Substitutions in a minibinder designed against 3-hydroxylacyl-(acyl carrier protein) dehydratase

The target is 3-hydroxylacyl-(acyl carrier protein) dehydratase.

Target sequence: MSMLSADHYLPHESPMVLLDKVLSVTEETALCSVVVSENGVLAPFLNARGALPAWYALELIAQTVGVWSGWHGAQSGEPPQVGMLLGGRALKCSVPEFAAGSELFISVSMVLRDEKLASFEGVICIKQEKDNLQVAKGRLNTYQPDKDELIKLTQGKQE

Starting binder sequence: MKKKILIIARDKNGKLSAKKAELTDEEIIKLYKEAIKKQFEQISKNEEENGKNLISVGLYPLH

Modelled complex:
């Protein structure tokens, strides 16, 4: 069976899913796409020009990491798991917004994994007639709480 | 219509917390936009940090 849509692999549901397609997942990488369109998942987040503000780049990369995780979990029968963003660095966008009608391609590559912690490098490109234009990049550090941690958190114990 | 949402937050000291809320799609979108923007601003301003201090929020369905 080929790849399912991105929402299948994510713990998020509408309106919190920002990706359309999963194009590939390997041992250390994932590639997703989404169209900047009033008729798609990004519709609630577009500005008056129908464009997506570039500050969404971080979440696009983060959800692509989520797809990587959810796809691998699905191979062993695991449901999508909650993931938290711990931090990131070198996040740069070369444009202030992604134009209406653009198809964004988000790729992530694993740099490090240690138990519940992982680090990924992410890139967003827009496909043009002749080539791909890189419009954003960044490195993210993520944390996946285990089931016991989530249970304790949902009991409302915090200071 | 309101949905049951699990909000998981990480504070400046790295401590996780969670709470449950019942929110409309409009309220979810507003909170989600704010969370994404704040996280982006933190990371963009501190390019040289290794990212240990990120304040972050995730919103997930609660079934």
């Amino acid at each position: 069976m080929s790849m399912l849509s991105a929402d299948h692999y994510l713990p998020h549901e509408s309106p919190m899913v920002l990706l359309d397609k999963v194009l590939s997942v390997t041992e250390e990488t994932a590639l997703c796409s989404v169209v900047v369109s009033e008729n798609g998942v990004l519709a609630p987040f577009l500005n008056a020009r129908g464009a997506l503000p570039a500050w969404y780049a971080l979440e696009l990369i983060a959800q692509t990491v989520g797809v990587w995780s959810g796809w691998h979990g699905a191979q062993s029968g695991e449901p999508p798991q909650v993931g938290m963003l711990l931090g990131g660095r070198a996040l740069k966008c070369s444009v202030p917004e992604f134009a209406a009608g653009s198809e964004l391609f988000i790729s992530v590559s694993m740099v490090l994994r240690d138990e519940k912690l992982a680090s990924f490098e992410g890139v967003i490109c827009i496909k043009q007639e002749k080539d791909n234009l890189q419009v954003a990049k960044g490195r993210l550090n993520t944390y996946q709480p285990d089931k016991d941690e989530l249970i304790k958190l949902t009991q409302g114990k915090q200071e | 219509m309101k949905k049951k949402i699990l909000i998981i937050a990480r504070d400046k000291n790295g401590k996780l917390s969670a709470k449950k809320a019942e929110l409309t799609d409009e309220e979810i979108i507003k909170l989600y936009k704010e969370a994404i923007k704040k996280q982006f601003e933190q990371i963009s301003k501190n390019e040289e940090e290794n990212g240990k201090n990120l304040i972050s929020v995730g919103l997930y369905p609660l079934h």

All structures and all changes in binding described here are computational predictions, and none has been checked by experiment.

The first mutant combines K37M and E47Q and is predicted to bind about as well as the starting binder, which remains the parent sequence. In the binder's helix, methionine rests against target W55 just as lysine does. Q47 gives up a salt bridge to target K92, which therefore seems dispensable.

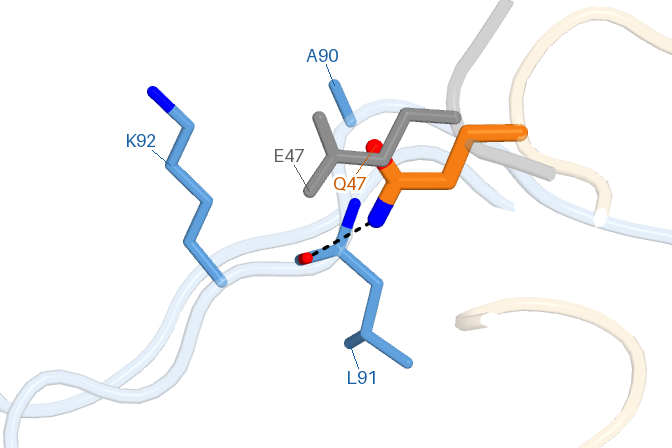
E47Q near target A90, L91 and K92, with the old side chain in gray, the new one in orange and target residues in blue. Each close-up shows one of several predicted models, with close polar atoms joined by dashes; a bond that most other predictions lack is treated as absent in the text.

With S17A, K33F and N50Q, the binder is predicted to bind much more weakly. K33 hydrogen-bonds to the backbone of target P44 and lies against F45, whereas phenylalanine cannot donate that bond and contacts target W55 instead. Binder positions 17 and 50 hardly engage the target, so K33F is the likeliest cause.

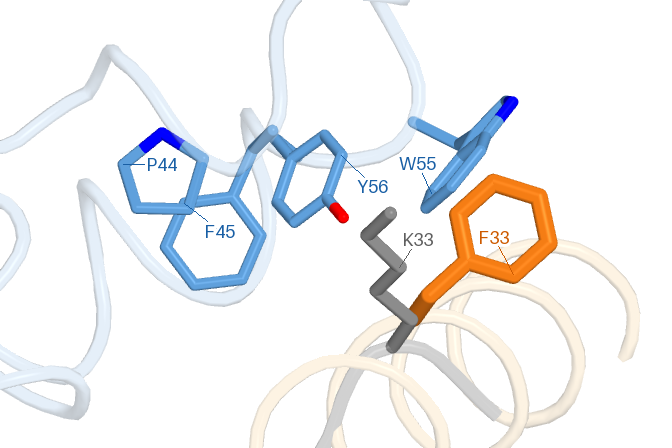
K33F with target P44, F45, W55 and Y56.

The combination of S17Q, I43F and P61W is expected to hurt. In the helix, F43 reaches more of the target than isoleucine, adding L85 and G87, but binder F40 loses target L58, perhaps through crowding. W61 forfeits the proline's packing against target H12 and E13, while position 17 stays peripheral.

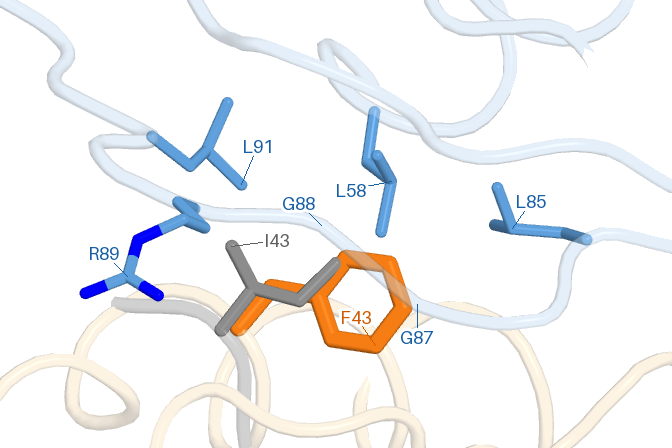
I43F with target L58, L85, G87, G88 and L91.

F40Y with Y60F leaves predicted binding essentially unchanged, and the parent sequence is kept. Y40 holds target W55 and L91 but not L58 or C93. In the binder's third strand, F60 still packs against target P11, H12 and V82 without the tyrosine's hydrogen bond to the G83 backbone, suggesting that the ring matters more than its hydroxyl.

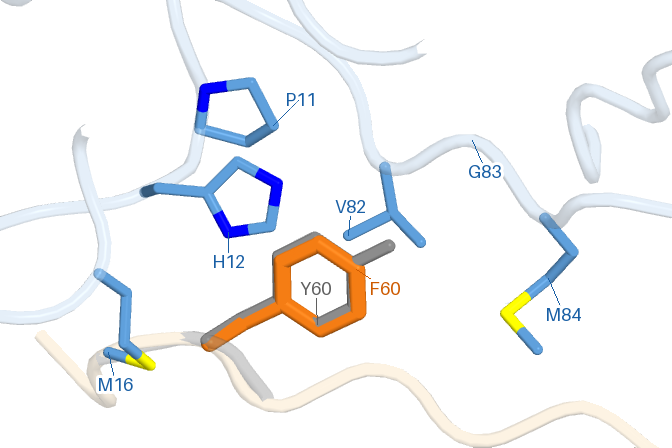
Y60F with target P11, H12, V82 and G83.

A large predicted loss follows from I28A, K33P and I43E, all in the helix. Alanine withdraws most of the packing against target P15 and M16. Proline removes the hydrogen bond to target P44 and may strain the helix. E43 bonds to the target G88 backbone, but loses L91 and brings a charge beside the nonpolar L58. Any of these could contribute.

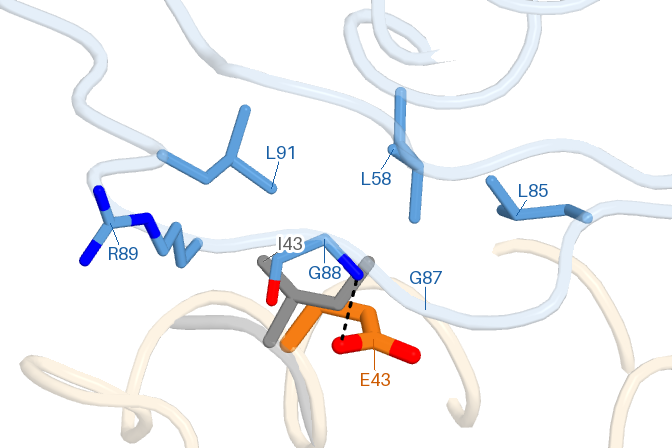
I43E with target L58, G87, G88 and L91.

The loop mutant carrying E49Q and N50D is predicted to bind no better or worse, and is not retained. Binder E49 only grazes target R89, and Q49 has no lasting contact. Position 50 exchanges a marginal approach to target G88 for one to R89, so little is at stake in this pose.

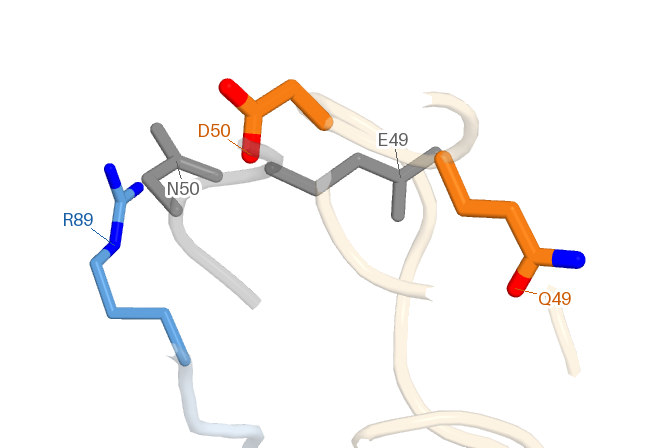
N50D and E49Q near target R89, with the old binder superimposed on the new pose.

I8L together with G58S is predicted to bind more tightly and becomes the parent sequence. From the binder's first strand, leucine keeps the isoleucine's contacts with target V82 and M84 and also reaches L150, plausibly filling this hydrophobic patch better. S58 merely brushes target G83, although replacing glycine could steady the third strand.

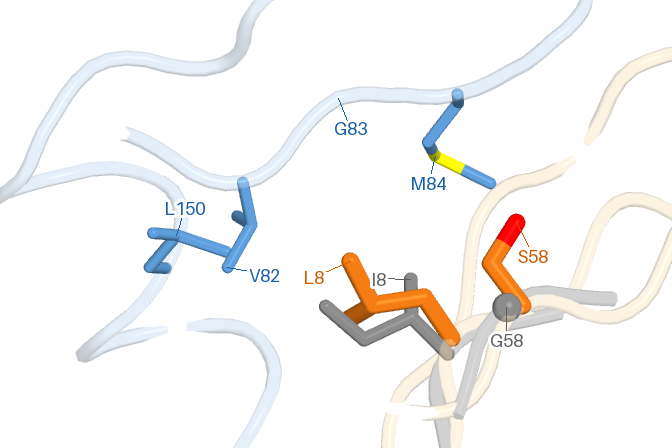
I8L and G58S with target V82, G83, M84 and L150.

Introducing L8V and R10W gives a predicted loss. The shorter V8 keeps target M84 but no longer reaches V82 or L150. Nearby, W10 packs against target L86 and Y143 and gives up the arginine's hydrogen bond to the L86 backbone. Binder L16 loses Y143, so the tryptophan may simply displace an existing contact.

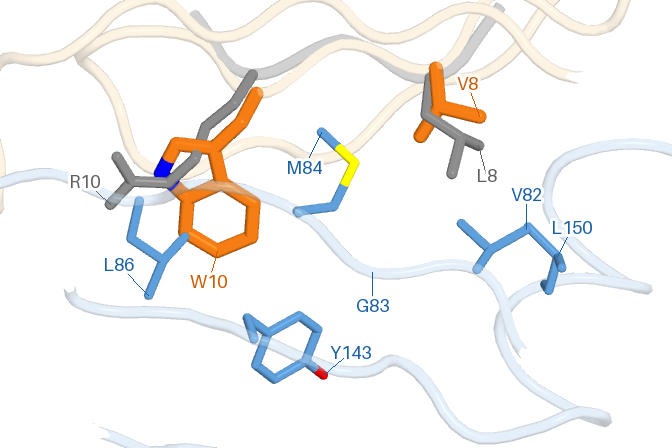
R10W and L8V with target V82, M84, L86, Y143 and L150.

The mutant with L59I, P61L and H63K is predicted to bind far worse. I59 still touches target M16, and K63 turns a hydrogen bond with target E13 into a salt bridge. L61 gains target M16 but leaves P11 and H12. The compact proline may fit that loop better, though the contacts hardly explain so large an effect.

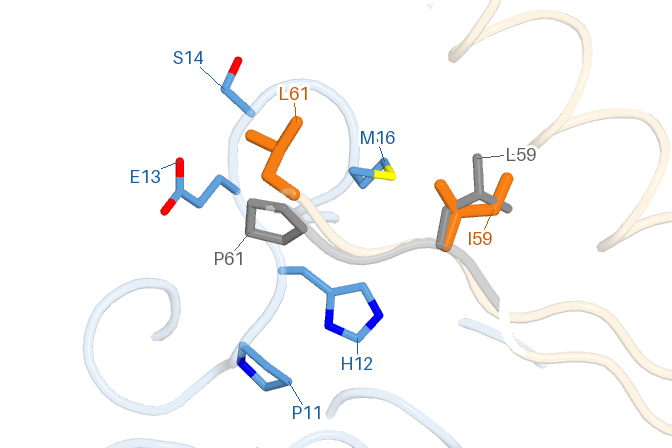
P61L and L59I with target P11, H12, E13 and M16.

D25N paired with Y60N is expected to hurt. N25 loosens the helix's contact with target P15. N60 hydrogen-bonds to target H12 and still meets V82, but loses P11 and the bond to G83. Since phenylalanine is tolerated here, the missing ring is a plausible cause.

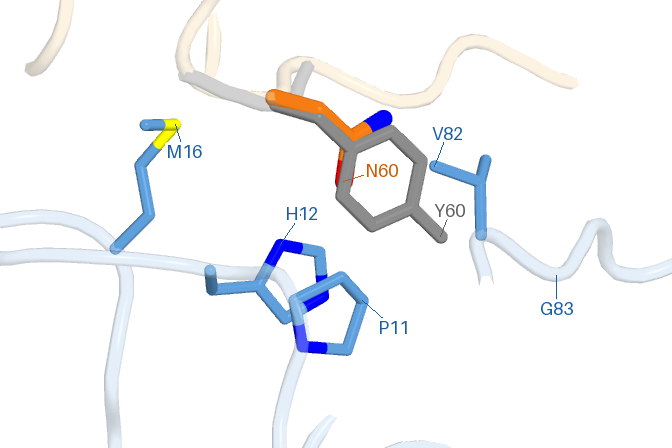
Y60N with target P11, H12, V82 and G83.

With K33P and H63V, the binder is predicted to bind more weakly. P33 touches target F45, W55 and Y56 but cannot hydrogen-bond to P44, and V63 loses the bond to target E13. Every replacement of K33 has accompanied a predicted loss, which suggests that its bond matters more than added packing.

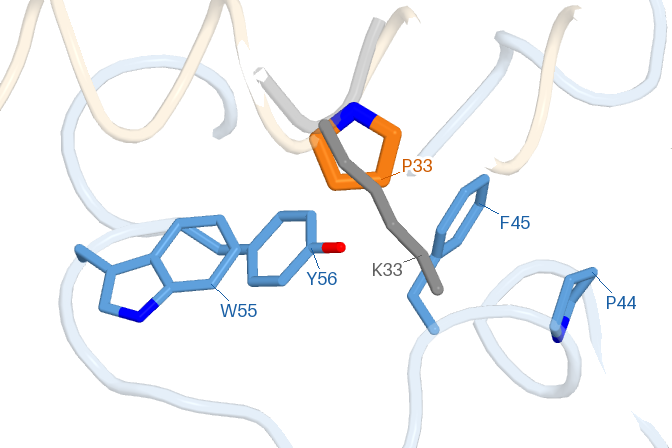
K33P with target P44, F45, W55 and Y56.

S17T, K37L and I43N together bring a predicted loss. T17 remains peripheral and L37 preserves the contact with target W55. Like glutamate, N43 bonds to the target G88 backbone while losing L91, and binder F40 loses target L58 and C93. A polar group seems a poor exchange for isoleucine in this nonpolar site.

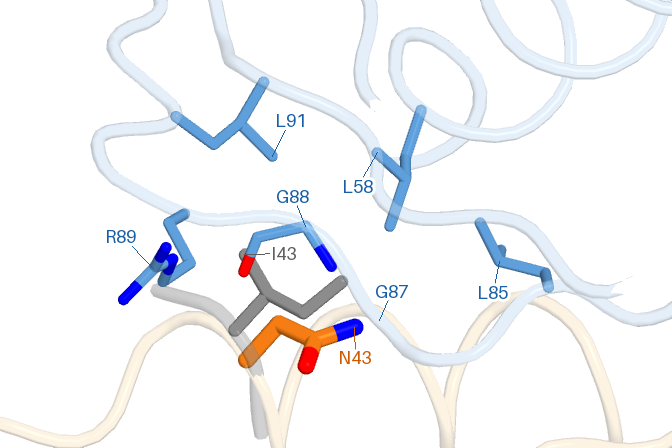
I43N with target L58, G88 and L91.

The L8K and I36K mutant is predicted to bind much worse. K8 keeps target V82 but abandons M84 and L150. In the helix, K36 forms a salt bridge with target E59 and loses W55. Both substitutions put a charge where a hydrophobic side chain packs, and the new ion pair probably cannot repay the cost of shedding water.

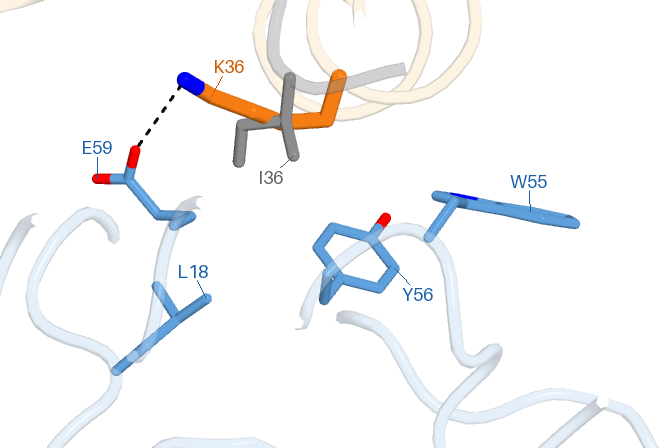
I36K with target L18, W55, Y56 and E59.

Y32M with N53Y yields a predicted gain, and both pass into the parent sequence. Y32 hydrogen-bonds to target E59, Q63 and the M16 backbone. Methionine gives up these bonds and the packing on L18 and E59, keeping M16 and F45, while binder I5 and P61 now reach target M16. Y53, in a loop, has no stable contact. The flexible methionine may let its surroundings settle, but the contacts offer no clear explanation.

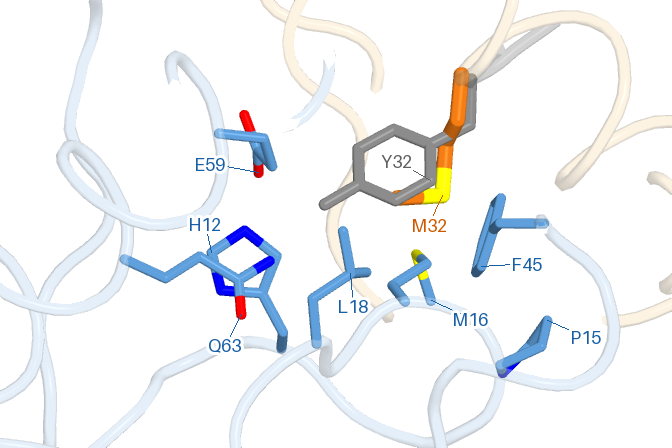
Y32M with target M16, L18, F45, E59 and Q63.

Combining F40V and Y60T is predicted to weaken binding. V40 keeps target W55, L58 and L91 but falls short of C93, and T60 loses target H12 and the bond to G83. Both remove an aromatic ring, whereas the earlier substitutions that preserve these rings are tolerated.

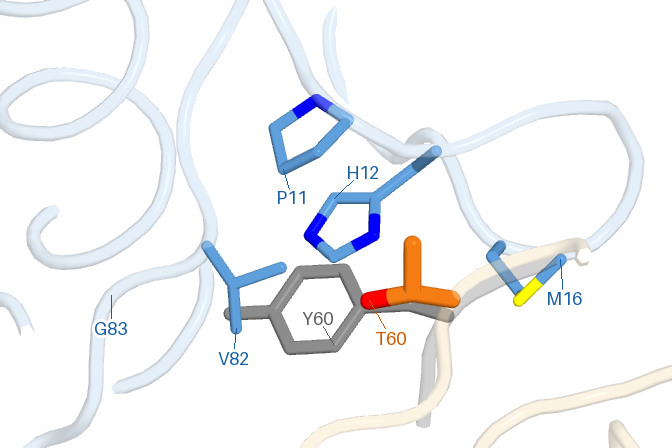
Y60T with target P11, H12, V82 and G83.

The mutant bearing R10V, L16K and L54T is predicted to bind better and becomes the parent sequence. V10 trades a hydrogen bond to target L86 for packing against both M84 and L86. K16, in the second strand, keeps the leucine's contacts with target M84, Y143 and L153, presumably through its aliphatic stem. T54 exchanges packing for a main-chain hydrogen bond with target L86, and binder Q39 gains target L58 and L85. No substitution can be credited alone.

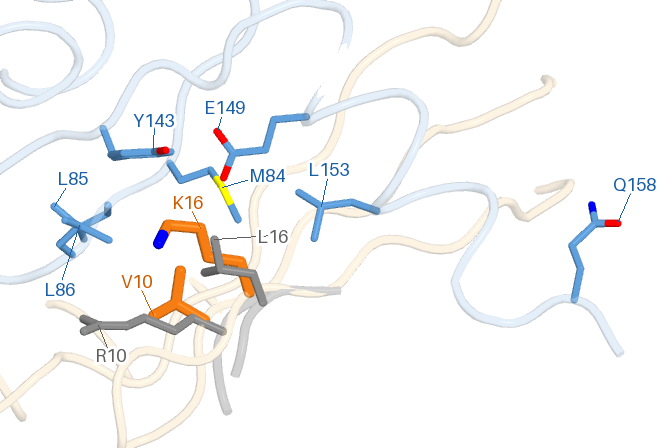
L16K and R10V with target M84, L86, Y143 and L153.

M32L, T54P and S58A are together expected to hurt. L32 meets the same target residues as methionine, and A58 remains marginal. P54 packs against target L86 and G87 but loses the main-chain bond to L86. Proline has no amide hydrogen and restricts the backbone, making it the most evident suspect.

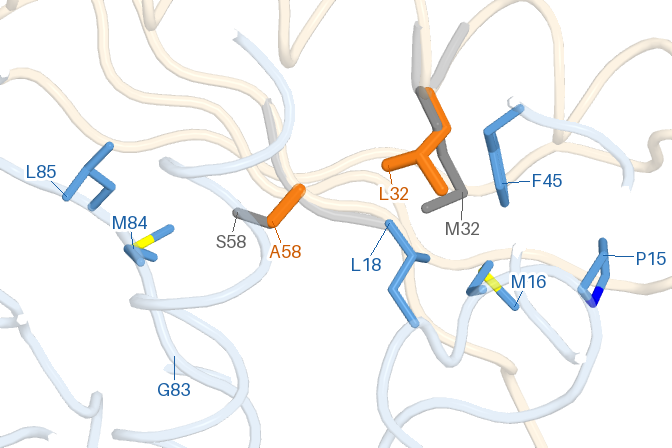
M32L and S58A with target M16, F45, G83, M84 and L85.

T54I with H63A produces no appreciable predicted change, so the parent sequence stands. I54 keeps the main-chain bond to target L86 and adds packing on L85 and G87, consistent with the backbone mattering most here. A63 loses the hydrogen bond to target E13 at no apparent cost, unless the two effects cancel.

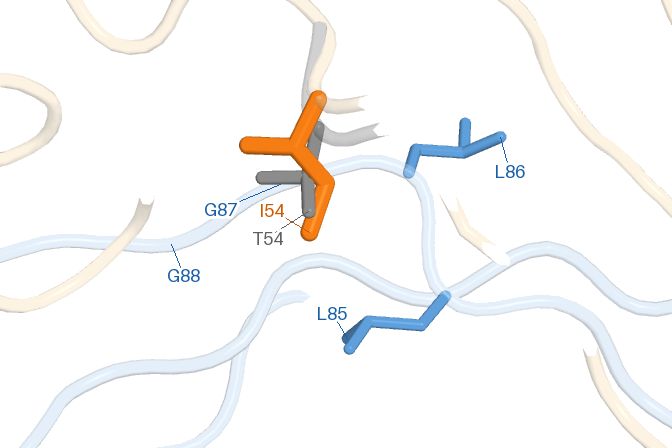
T54I with target L85, L86, G87 and G88.

The charge-altering pair E49R and Y53E is predicted to bind more weakly. In the current parent sequence, E49 forms a salt bridge with target R89 and Y53 packs against target L86. Neither replacement holds a contact, and binder N46 loses its bond to target G88. Repulsion between arginines and the loss of the ring may both loosen this loop.

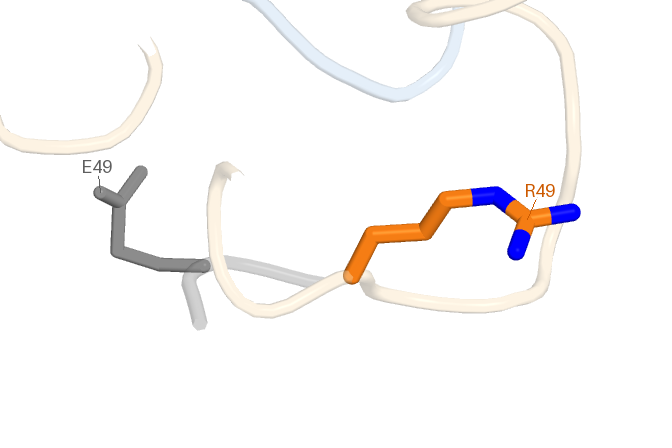
E49R, with the old binder superimposed on the new pose and no target residue close enough to be drawn.

The best design carries I8L, R10V, L16K, Y32M, N53Y, L54T and G58S, and is predicted to bind far better than the starting binder.

Final binder sequence: MKKKILILAVDKNGKKSAKKAELTDEEIIKLMKEAIKKQFEQISKNEEENGKYTISVSLYPLH

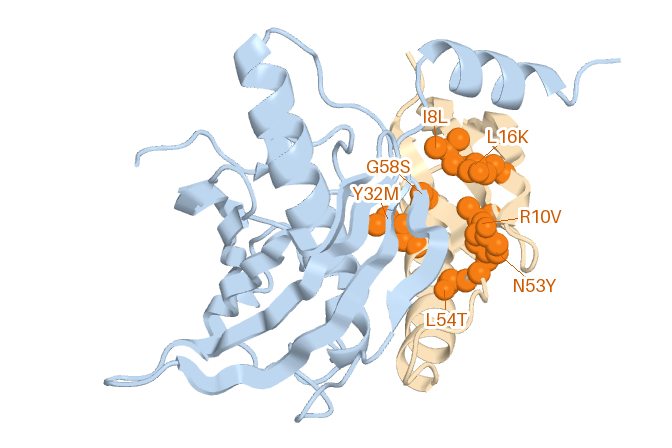
The final complex, with the target in pale blue, the binder in pale orange and side chains that differ from the start as orange spheres.

The predictions favor nonpolar packing supported by hydrogen bonds to the target's backbone, although each preference is inferred from combined substitutions. Along the binder's helix, they favor I28 and M32 against target P15, M16 and F45, with K33 bonding to target P44. Further along, they favor I36, an aromatic residue at 40 and I43 over the surface formed by target W55, L58 and L91. On the binder's strands, leucine at 8 spans target V82, M84 and L150, valine suits position 10, and a long side chain at 16 lies against target Y143 and L153. An aromatic ring at 60 and proline at 61 cover target P11 and H12. In the binder's loop, the favored arrangement has the backbone of position 54 bonded to target L86, Y53 packed against that same residue, and E49 facing target R89.

The predictions disfavor charges at binder positions 8, 36 and 43, smaller side chains at 8, 28 and 60, bulkier ones at 43 and 61, proline at 33 or 54, and charge reversal at 49. Binder positions 47 and 63 appear more forgiving. A new salt bridge or hydrogen bond is not expected to help reliably when it comes at the expense of well-fitted hydrophobic packing.